The target was a MoaD/ThiS family protein from Thermogladius calderae.

Target sequence: MRVRVFFVGEAASIFGRRFVDVEFDEEEVELRRLVEKLREFESYRRLEERLNLVWFLVGDLQAAPTTRLRDGDVVTVMPPLYEGG

Starting nanobody, numbered sequentially: QVQLVESGGGLVQAGGSLRLSCAASGSISSDYRMGWYRQAPGKERELVAAIYSSGIINYADSVKGRFTISRDNAKNTVYLQMNSLKPEDTAVYYCNFRPFVWEPGALGTDDYWGKGTPVTVSS

This is the structural model for those sequences.
């Protein structure tokens, strides 16, 4: 299965790209699995180094670590809306 | 909360080796990163090496091939083997524990730091 991950605002600036596609052998995975996969990118590790809080949306909805992801899902990675996030 | 106990710093000649260790205790989350930062006088603190609870390892470019980070899972202890040391490696080395904690819609962190262990590499 394949998920498109968009980065917005400061997250995009730090990551250096607007999106990446992430593939899994499974047909369905939890969001926490996507985060582990994203950590394979040095640019994502740099993002986690600089941001103390990172927001995730699946489609338009706030997500939890147990939120299930399926083929063609879109995940958005965002910096905090408040300063000091 | 997490407590960190560091050891292994000191004075060594260029080309020599040192091994740092850091043991974490307390409320250890299942999703975390542990590792080492260093700060030389007049410079900003920089990441040296880190290992994630998943086993992913990250090195600063300046230490790749010379330093090796490892973890003893049973003891929540990380080690930094520092080989081929250069005068430029002189700094205070800080153990760092970075838990990753989910909040509604977000993944957050709040770092814990050791007291630091000085490393001096003489020419």
């Amino acid at each position: 299965m394949r998920v498109r991950v968009f980065f917005v605002g400061e997250a995009a600036s730090i990551f250096g790209r607007r999106f990446v596609d992430v593939e899994f052998d499974e047909e369905e995975v939890e969001l926490r699995r996507l985060v582990e996969k994203l950590r394979e990118f040095e640019s994502y590790r740099r993002l986690e180094e600089r941001l103390n809080l990172v927001w995730f949306l699946v489609g338009d909805l706030q997500a939890a670590p147990t939120t299930r992801l399926r083929d063609g899902d879109v995940v958005t990675v965002m910096p905090p809306l408040y300063e000091g996030g | 909360q997490v407590q960190l106990v560091e050891s292994g710093g000191g004075l060594v000649q260029a080309g020599g080796s040192l091994r740092l260790s850091c043991a974490a205790s307390g409320s250890i989350s299942s999703d975390y990163r542990m590792g080492w930062y260093r700060q030389a006088p007049g410079k900003e603190r920089e990441l040296v090496a880190a290992i994630y609870s998943s086993g992913i390892i990250n090195y600063a470019d300046s230490v790749k091939g010379r330093f090796t980070i490892s973890r003893d899972n049973a003891k929540n202890t990380v080690y930094l083997q520092m080989n081929s040391l250069k005068p430029e490696d002189t700094a205070v080395y800080y153990c760092n524990f970075r838990p990753f904690v989910w909040e509604p819609g977000a993944l957050g962190t709040d770092d814990y730091w050791g007291k630091g262990t000085p490393v001096t590499v003489s020419s």

All structures and binding outcomes described here were computed rather than measured.

The first mutant changed P to A at position 99 in the nanobody's CDR3, where proline had no steady target contact. This was expected to enhance affinity, and the mutant became the parent. Alanine made no steady contact either, and small shifts elsewhere did not explain the gain. Removing proline may have let the loop settle more comfortably.

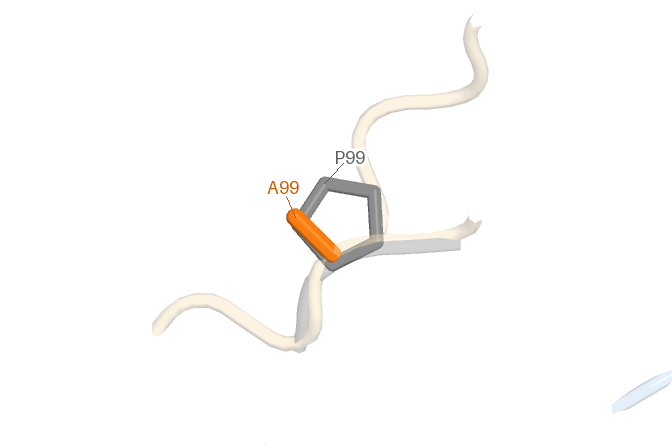
P to A at position 99, with the old side chain gray and the new orange; target residues, blue in close-ups, are too distant to appear. Dashes in these pictures mark polar contacts in a single prediction; the text counts only contacts that most of the models share.

Next came D to V at position 31 in CDR1 and I to D at position 56 in CDR2. D31 had formed a salt bridge with target R39, while I56 had rested against target R39, E40 and R45. Affinity was expected to fall sharply. No reliable pose emerged; losing the bridge and placing an acid near E40 were both plausible causes.

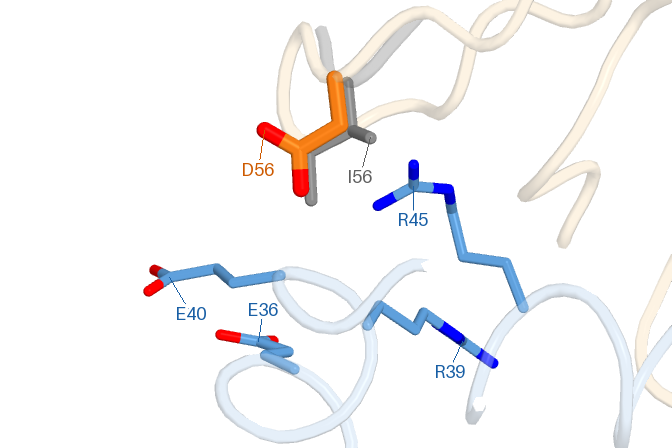
I to D at position 56, overlaid on the parent's pose beside target E36, R39, E40 and R45.

Another mutant combined D to W at position 31 with R to N at position 98 in CDR3, replacing the salt-bridge partners of target R39 and E49, respectively. The pair was expected to reduce affinity greatly. The nanobody could not be placed with confidence, perhaps because two charge pairs that oriented it were gone.

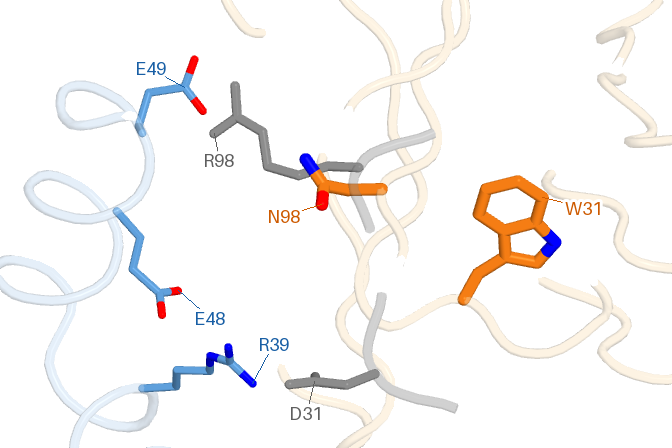
D to W at position 31 and R to N at position 98, overlaid on the parent's pose near target R39, E48 and E49.

F to K at position 100 replaced a CDR3 ring that lay against target R39 and E48. A reduction in affinity was expected. Lysine only grazed these residues, suggesting that a broad, neutral ring suited their hydrocarbon stems better than a flexible, charged chain.

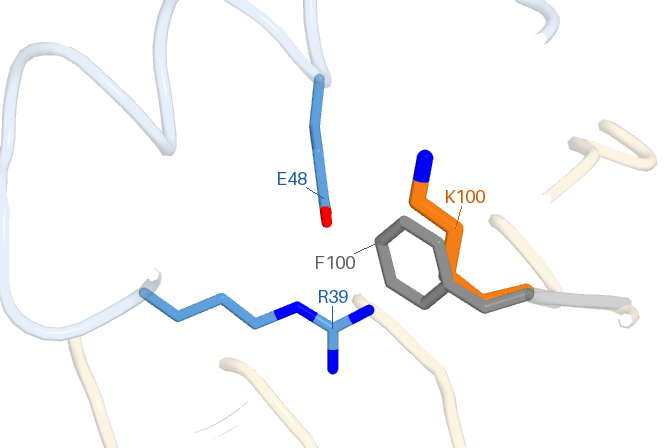
F to K at position 100, beside target R39 and E48.

A to V at position 106 enlarged a CDR3 side chain touching target L53 and W55. The change was expected to reduce affinity. Valine kept both contacts, so the cause was unclear, although its branching may have strained a stretch that paired with the target's backbone.

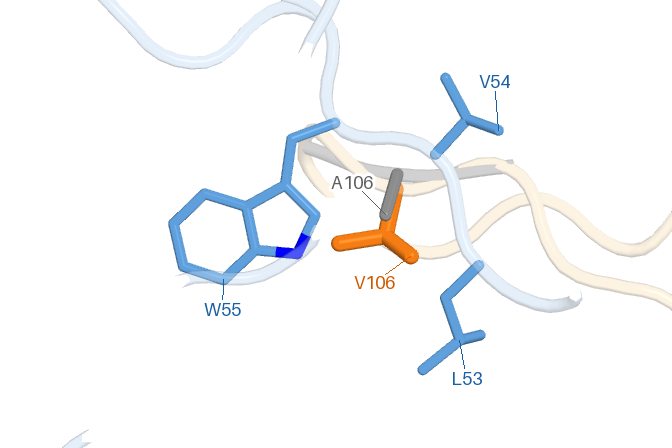
A to V at position 106, against target L53, V54 and W55.

N to D at position 58 in CDR2 accompanied P to S at position 104 in CDR3. Asparagine had brushed target R45, and proline target W55 and Q62. Expected affinity was essentially unchanged, and the parent was retained. D58 formed a salt bridge with R45, while S104 made only glancing contacts and nanobody F100 lost its packing against target E48. Gains and losses may have cancelled.

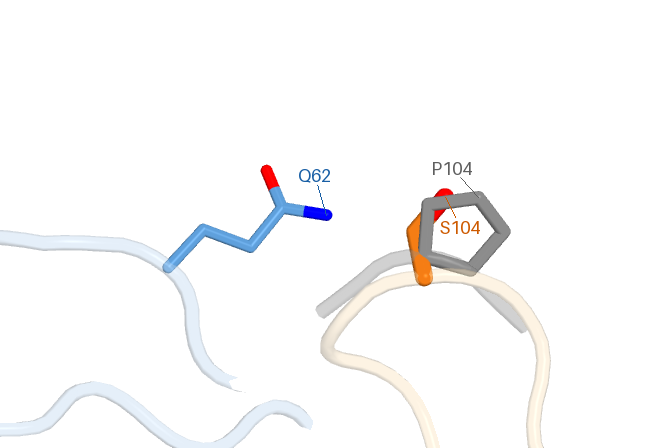
P to S at position 104, near target Q62.

N to D at position 58 was then paired with T to F at position 109 in CDR3, where threonine had hydrogen-bonded to the backbone of target N52. This mutant was expected to enhance affinity and became the parent. D58 formed salt bridges with target R45 and R46, despite lying near target E42, and F109 traded the hydrogen bonds for packing against N52. Charge complementarity probably contributed, but neither change was tested alone.

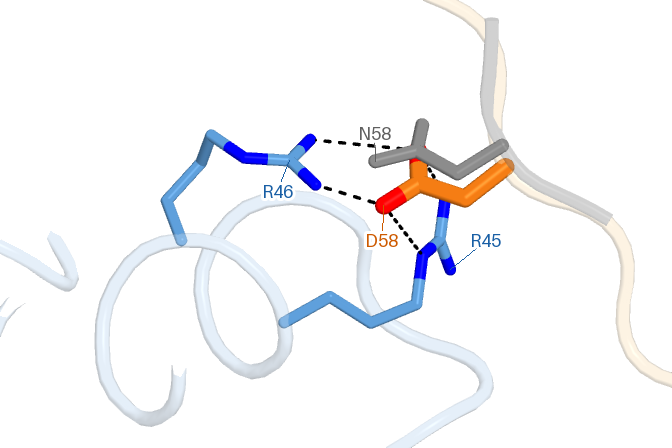
N to D at position 58, with target R45 and R46.

G to A at position 108 and F to M at position 109 altered a glycine that skimmed target N52 and L53 and the ring resting on N52. Little difference in affinity was expected, and neither change was kept. A108 remained peripheral, while M109 touched target E48 and N52 and regained a backbone hydrogen bond to N52. Position 109 appeared to tolerate different shapes.

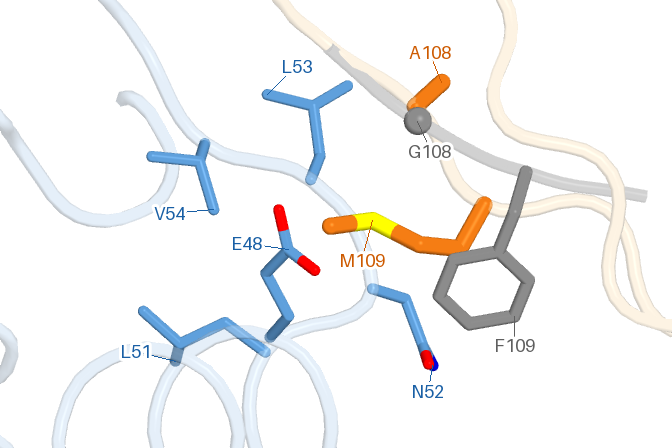
G to A at position 108 and F to M at position 109, near target E48, N52 and L53.

D to N at position 58 and A to P at position 106 replaced the acid paired with target R45 and R46 and the methyl against target L53 and W55. Together they were expected to reduce affinity. N58 touched R45 without the salt bridges. P106 kept alanine's contacts, but neighbouring G105 lost its backbone hydrogen bonds to target F56 and A63, possibly because proline distorted the loop. Either loss could have mattered.

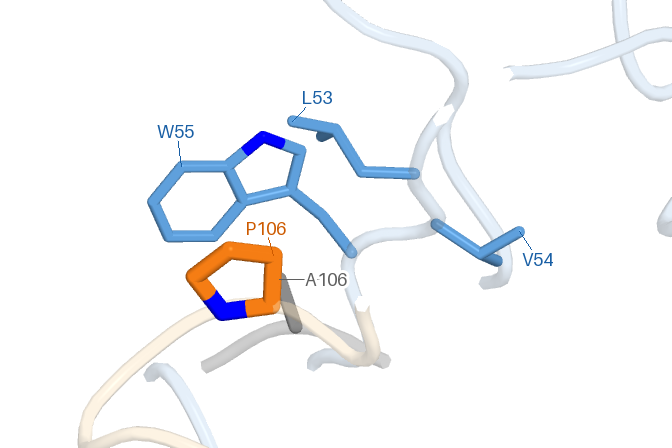
A to P at position 106, beside target L53, V54 and W55.

A to V at position 106 was revisited in the current parent, where alanine still met target L53 and W55. This time the expected reduction in affinity was large. As before, valine preserved those contacts and nanobody L107 gained one with target F56. The contacts did not explain the penalty, but its recurrence suggested little room for branching.

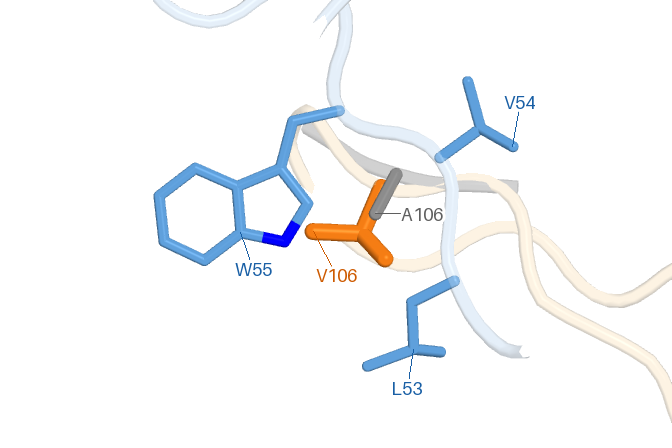
A to V at position 106 in the newer parent, with target L53, V54 and W55.

I to V at position 56 was combined with F to H at position 109. Isoleucine had contacted target R39, E40 and R45, and phenylalanine target N52. Enhanced affinity was expected, and both changes passed into the parent. V56 packed only against R45, and H109 lightly brushed target L51 and N52. These sparser contacts did not account for the gain; less hydrophobic bulk may have suited the polar surroundings.

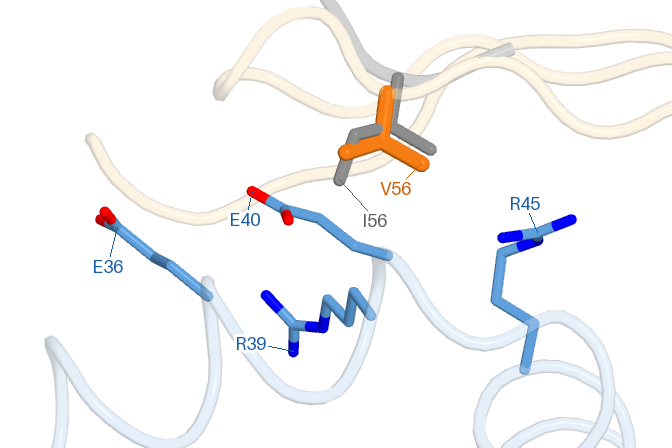
I to V at position 56, near target E36, R39, E40 and R45.

V to R at position 56 and G to S at position 108 enlarged the valine touching target R45 and the glycine grazing target N52 and L53. They were expected to reduce affinity severely. R56 reached target R39, E40 and R45, and S108 pressed against L53. Repulsion between R56 and R45, or crowding at position 108, may have outweighed the added contact.

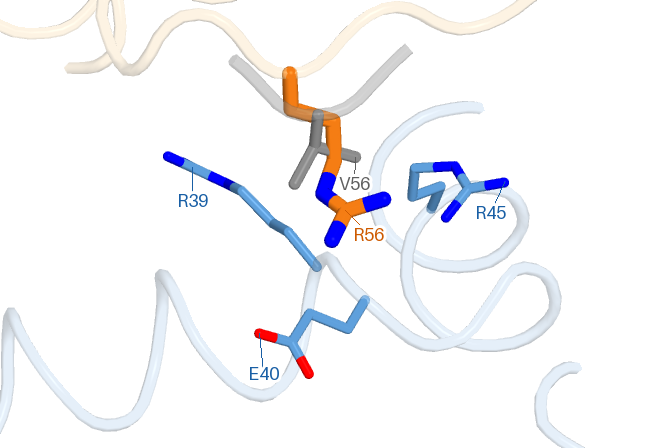
V to R at position 56, among target R39, E40 and R45.

Within CDR2, Y to F at position 52 joined D to I at position 58. Tyrosine had lain against target R39 and R45, and aspartate had formed a salt bridge with R45. A steep drop in affinity was expected. F52 retained the ring contacts, but I58 could only pack against R45. The lost charge pair was a likely cause, though the missing hydroxyl could also have counted.

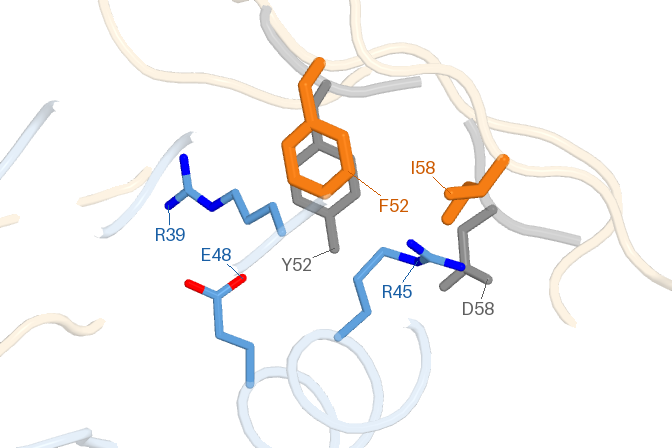
Y to F at position 52 and D to I at position 58, with target R39, R45 and E48.

G to R at position 105 and L to I at position 107 changed CDR3 residues whose backbones bonded to the target, G105 to F56 and A63, and L107 to V54. The combination was expected to reduce affinity markedly. R105 gained contacts with target W55 and Q62 but lost the A63 bond, while I107 kept its bond and touched target V35 and F56. Nanobody W102 lost its packing against target L31, suggesting that the loop had shifted.

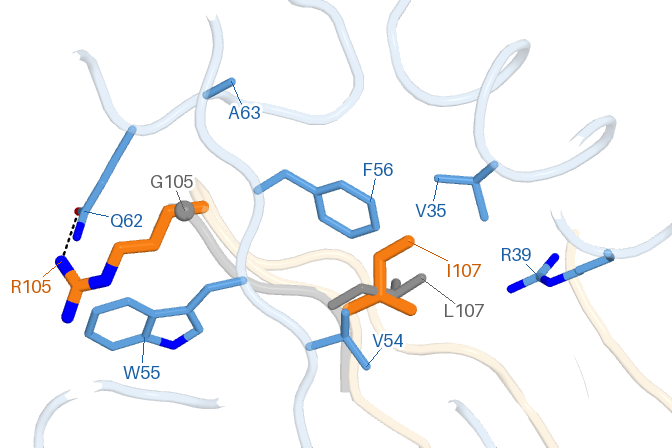
G to R at position 105 and L to I at position 107, near target V35, V54, W55, F56, Q62 and A63.

R to K at position 33 in CDR1 and R to Y at position 98 replaced both salt-bridge partners of target E49. Expected affinity fell far below the parent's. K33 kept its bridge, but Y98 scarcely reached E49, and the nanobody's framework Y37 lost its hydrogen bond and packing there. The network around this acid had apparently weakened.

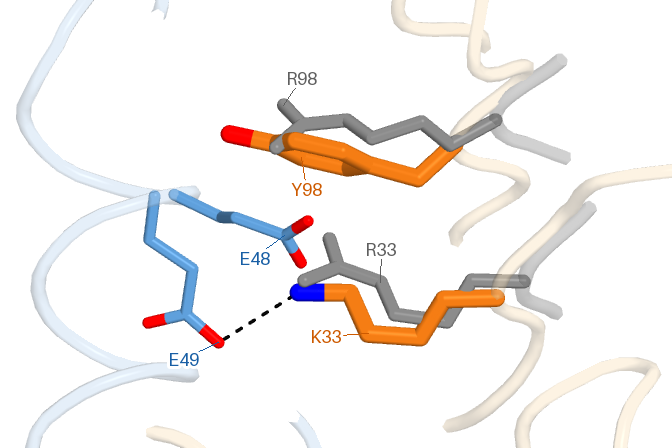
R to K at position 33 and R to Y at position 98, beside target E48 and E49.

R to K at position 33 was also made alone, again replacing a partner of target E49. It was expected to leave affinity about the same and was not retained. Lysine preserved the bridge, while nanobody R98 exchanged its own for a hydrogen bond to the backbone of target E48. This tolerance implicated Y98, alone or with K33, in the preceding loss.

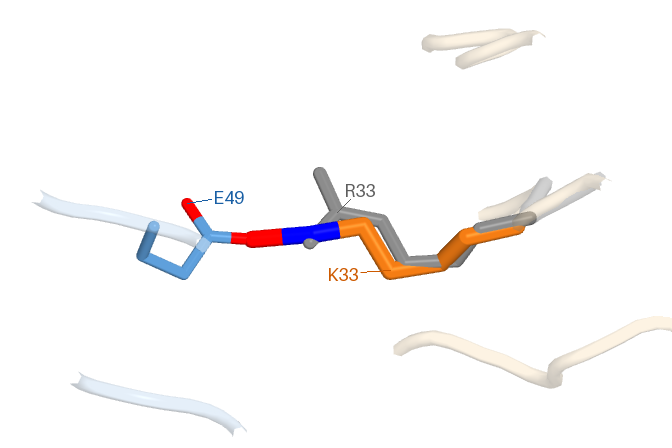
R to K at position 33, facing target E49.

R to Q at position 33 came with L to I at position 107, altering the residues bonded to target E49 and V54, respectively. The mutant was expected to reduce affinity. Q33 hardly touched E49, whereas I107 kept its backbone bond and again met target V35 and F56. Losing the positive charge probably hurt, although isoleucine may have shared the blame.

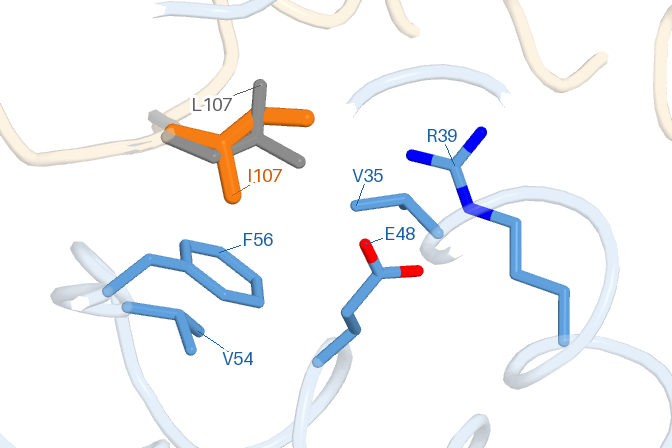
L to I at position 107, near target V35, R39, E48, V54 and F56.

The best design carried V56, D58, A99 and H109, which together were expected to enhance affinity greatly over the starting nanobody. Its interface was predicted with confidence.

Final sequence: QVQLVESGGGLVQAGGSLRLSCAASGSISSDYRMGWYRQAPGKERELVAAIYSSGVIDYADSVKGRFTISRDNAKNTVYLQMNSLKPEDTAVYYCNFRAFVWEPGALGHDDYWGKGTPVTVSS

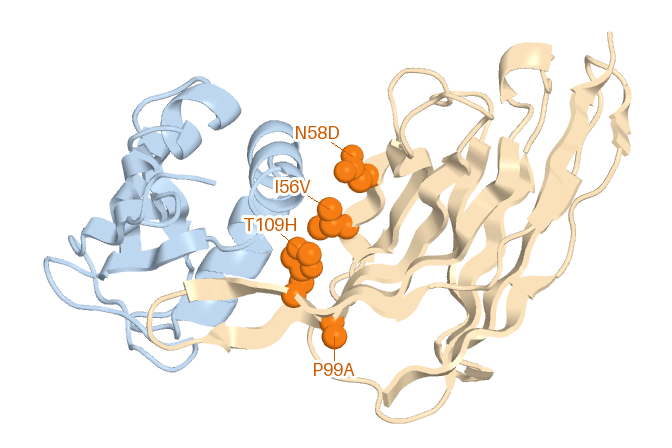
The final complex, with the target pale blue, the nanobody pale orange and the changed side chains as orange spheres.

Along the target's charged helical surface, the predictions favored complementary charges: acids at nanobody positions 31 and 58 facing target R39 and R45, and R98 plus arginine or lysine at position 33 facing target E49, supported by nanobody Y37. Aromatic rings at positions 52 and 100 lay against the target's arginines. Mutants that removed these charges or put a charge at position 56 or 100 fared worse, though most carried a second change.

Along the target's strand, the predictions favored an undisturbed CDR3, with G105 and L107 making backbone hydrogen bonds and a small alanine between them. Nanobody W102, never varied, rested against target L31, V35, F56 and P65. Alanine was preferred to proline at position 99, and valine at 56 with histidine at 109 did better than a bulkier, more hydrophobic pair. Larger side chains at positions 105 and 106 were best avoided, since predicted affinity fell even when contacts were added.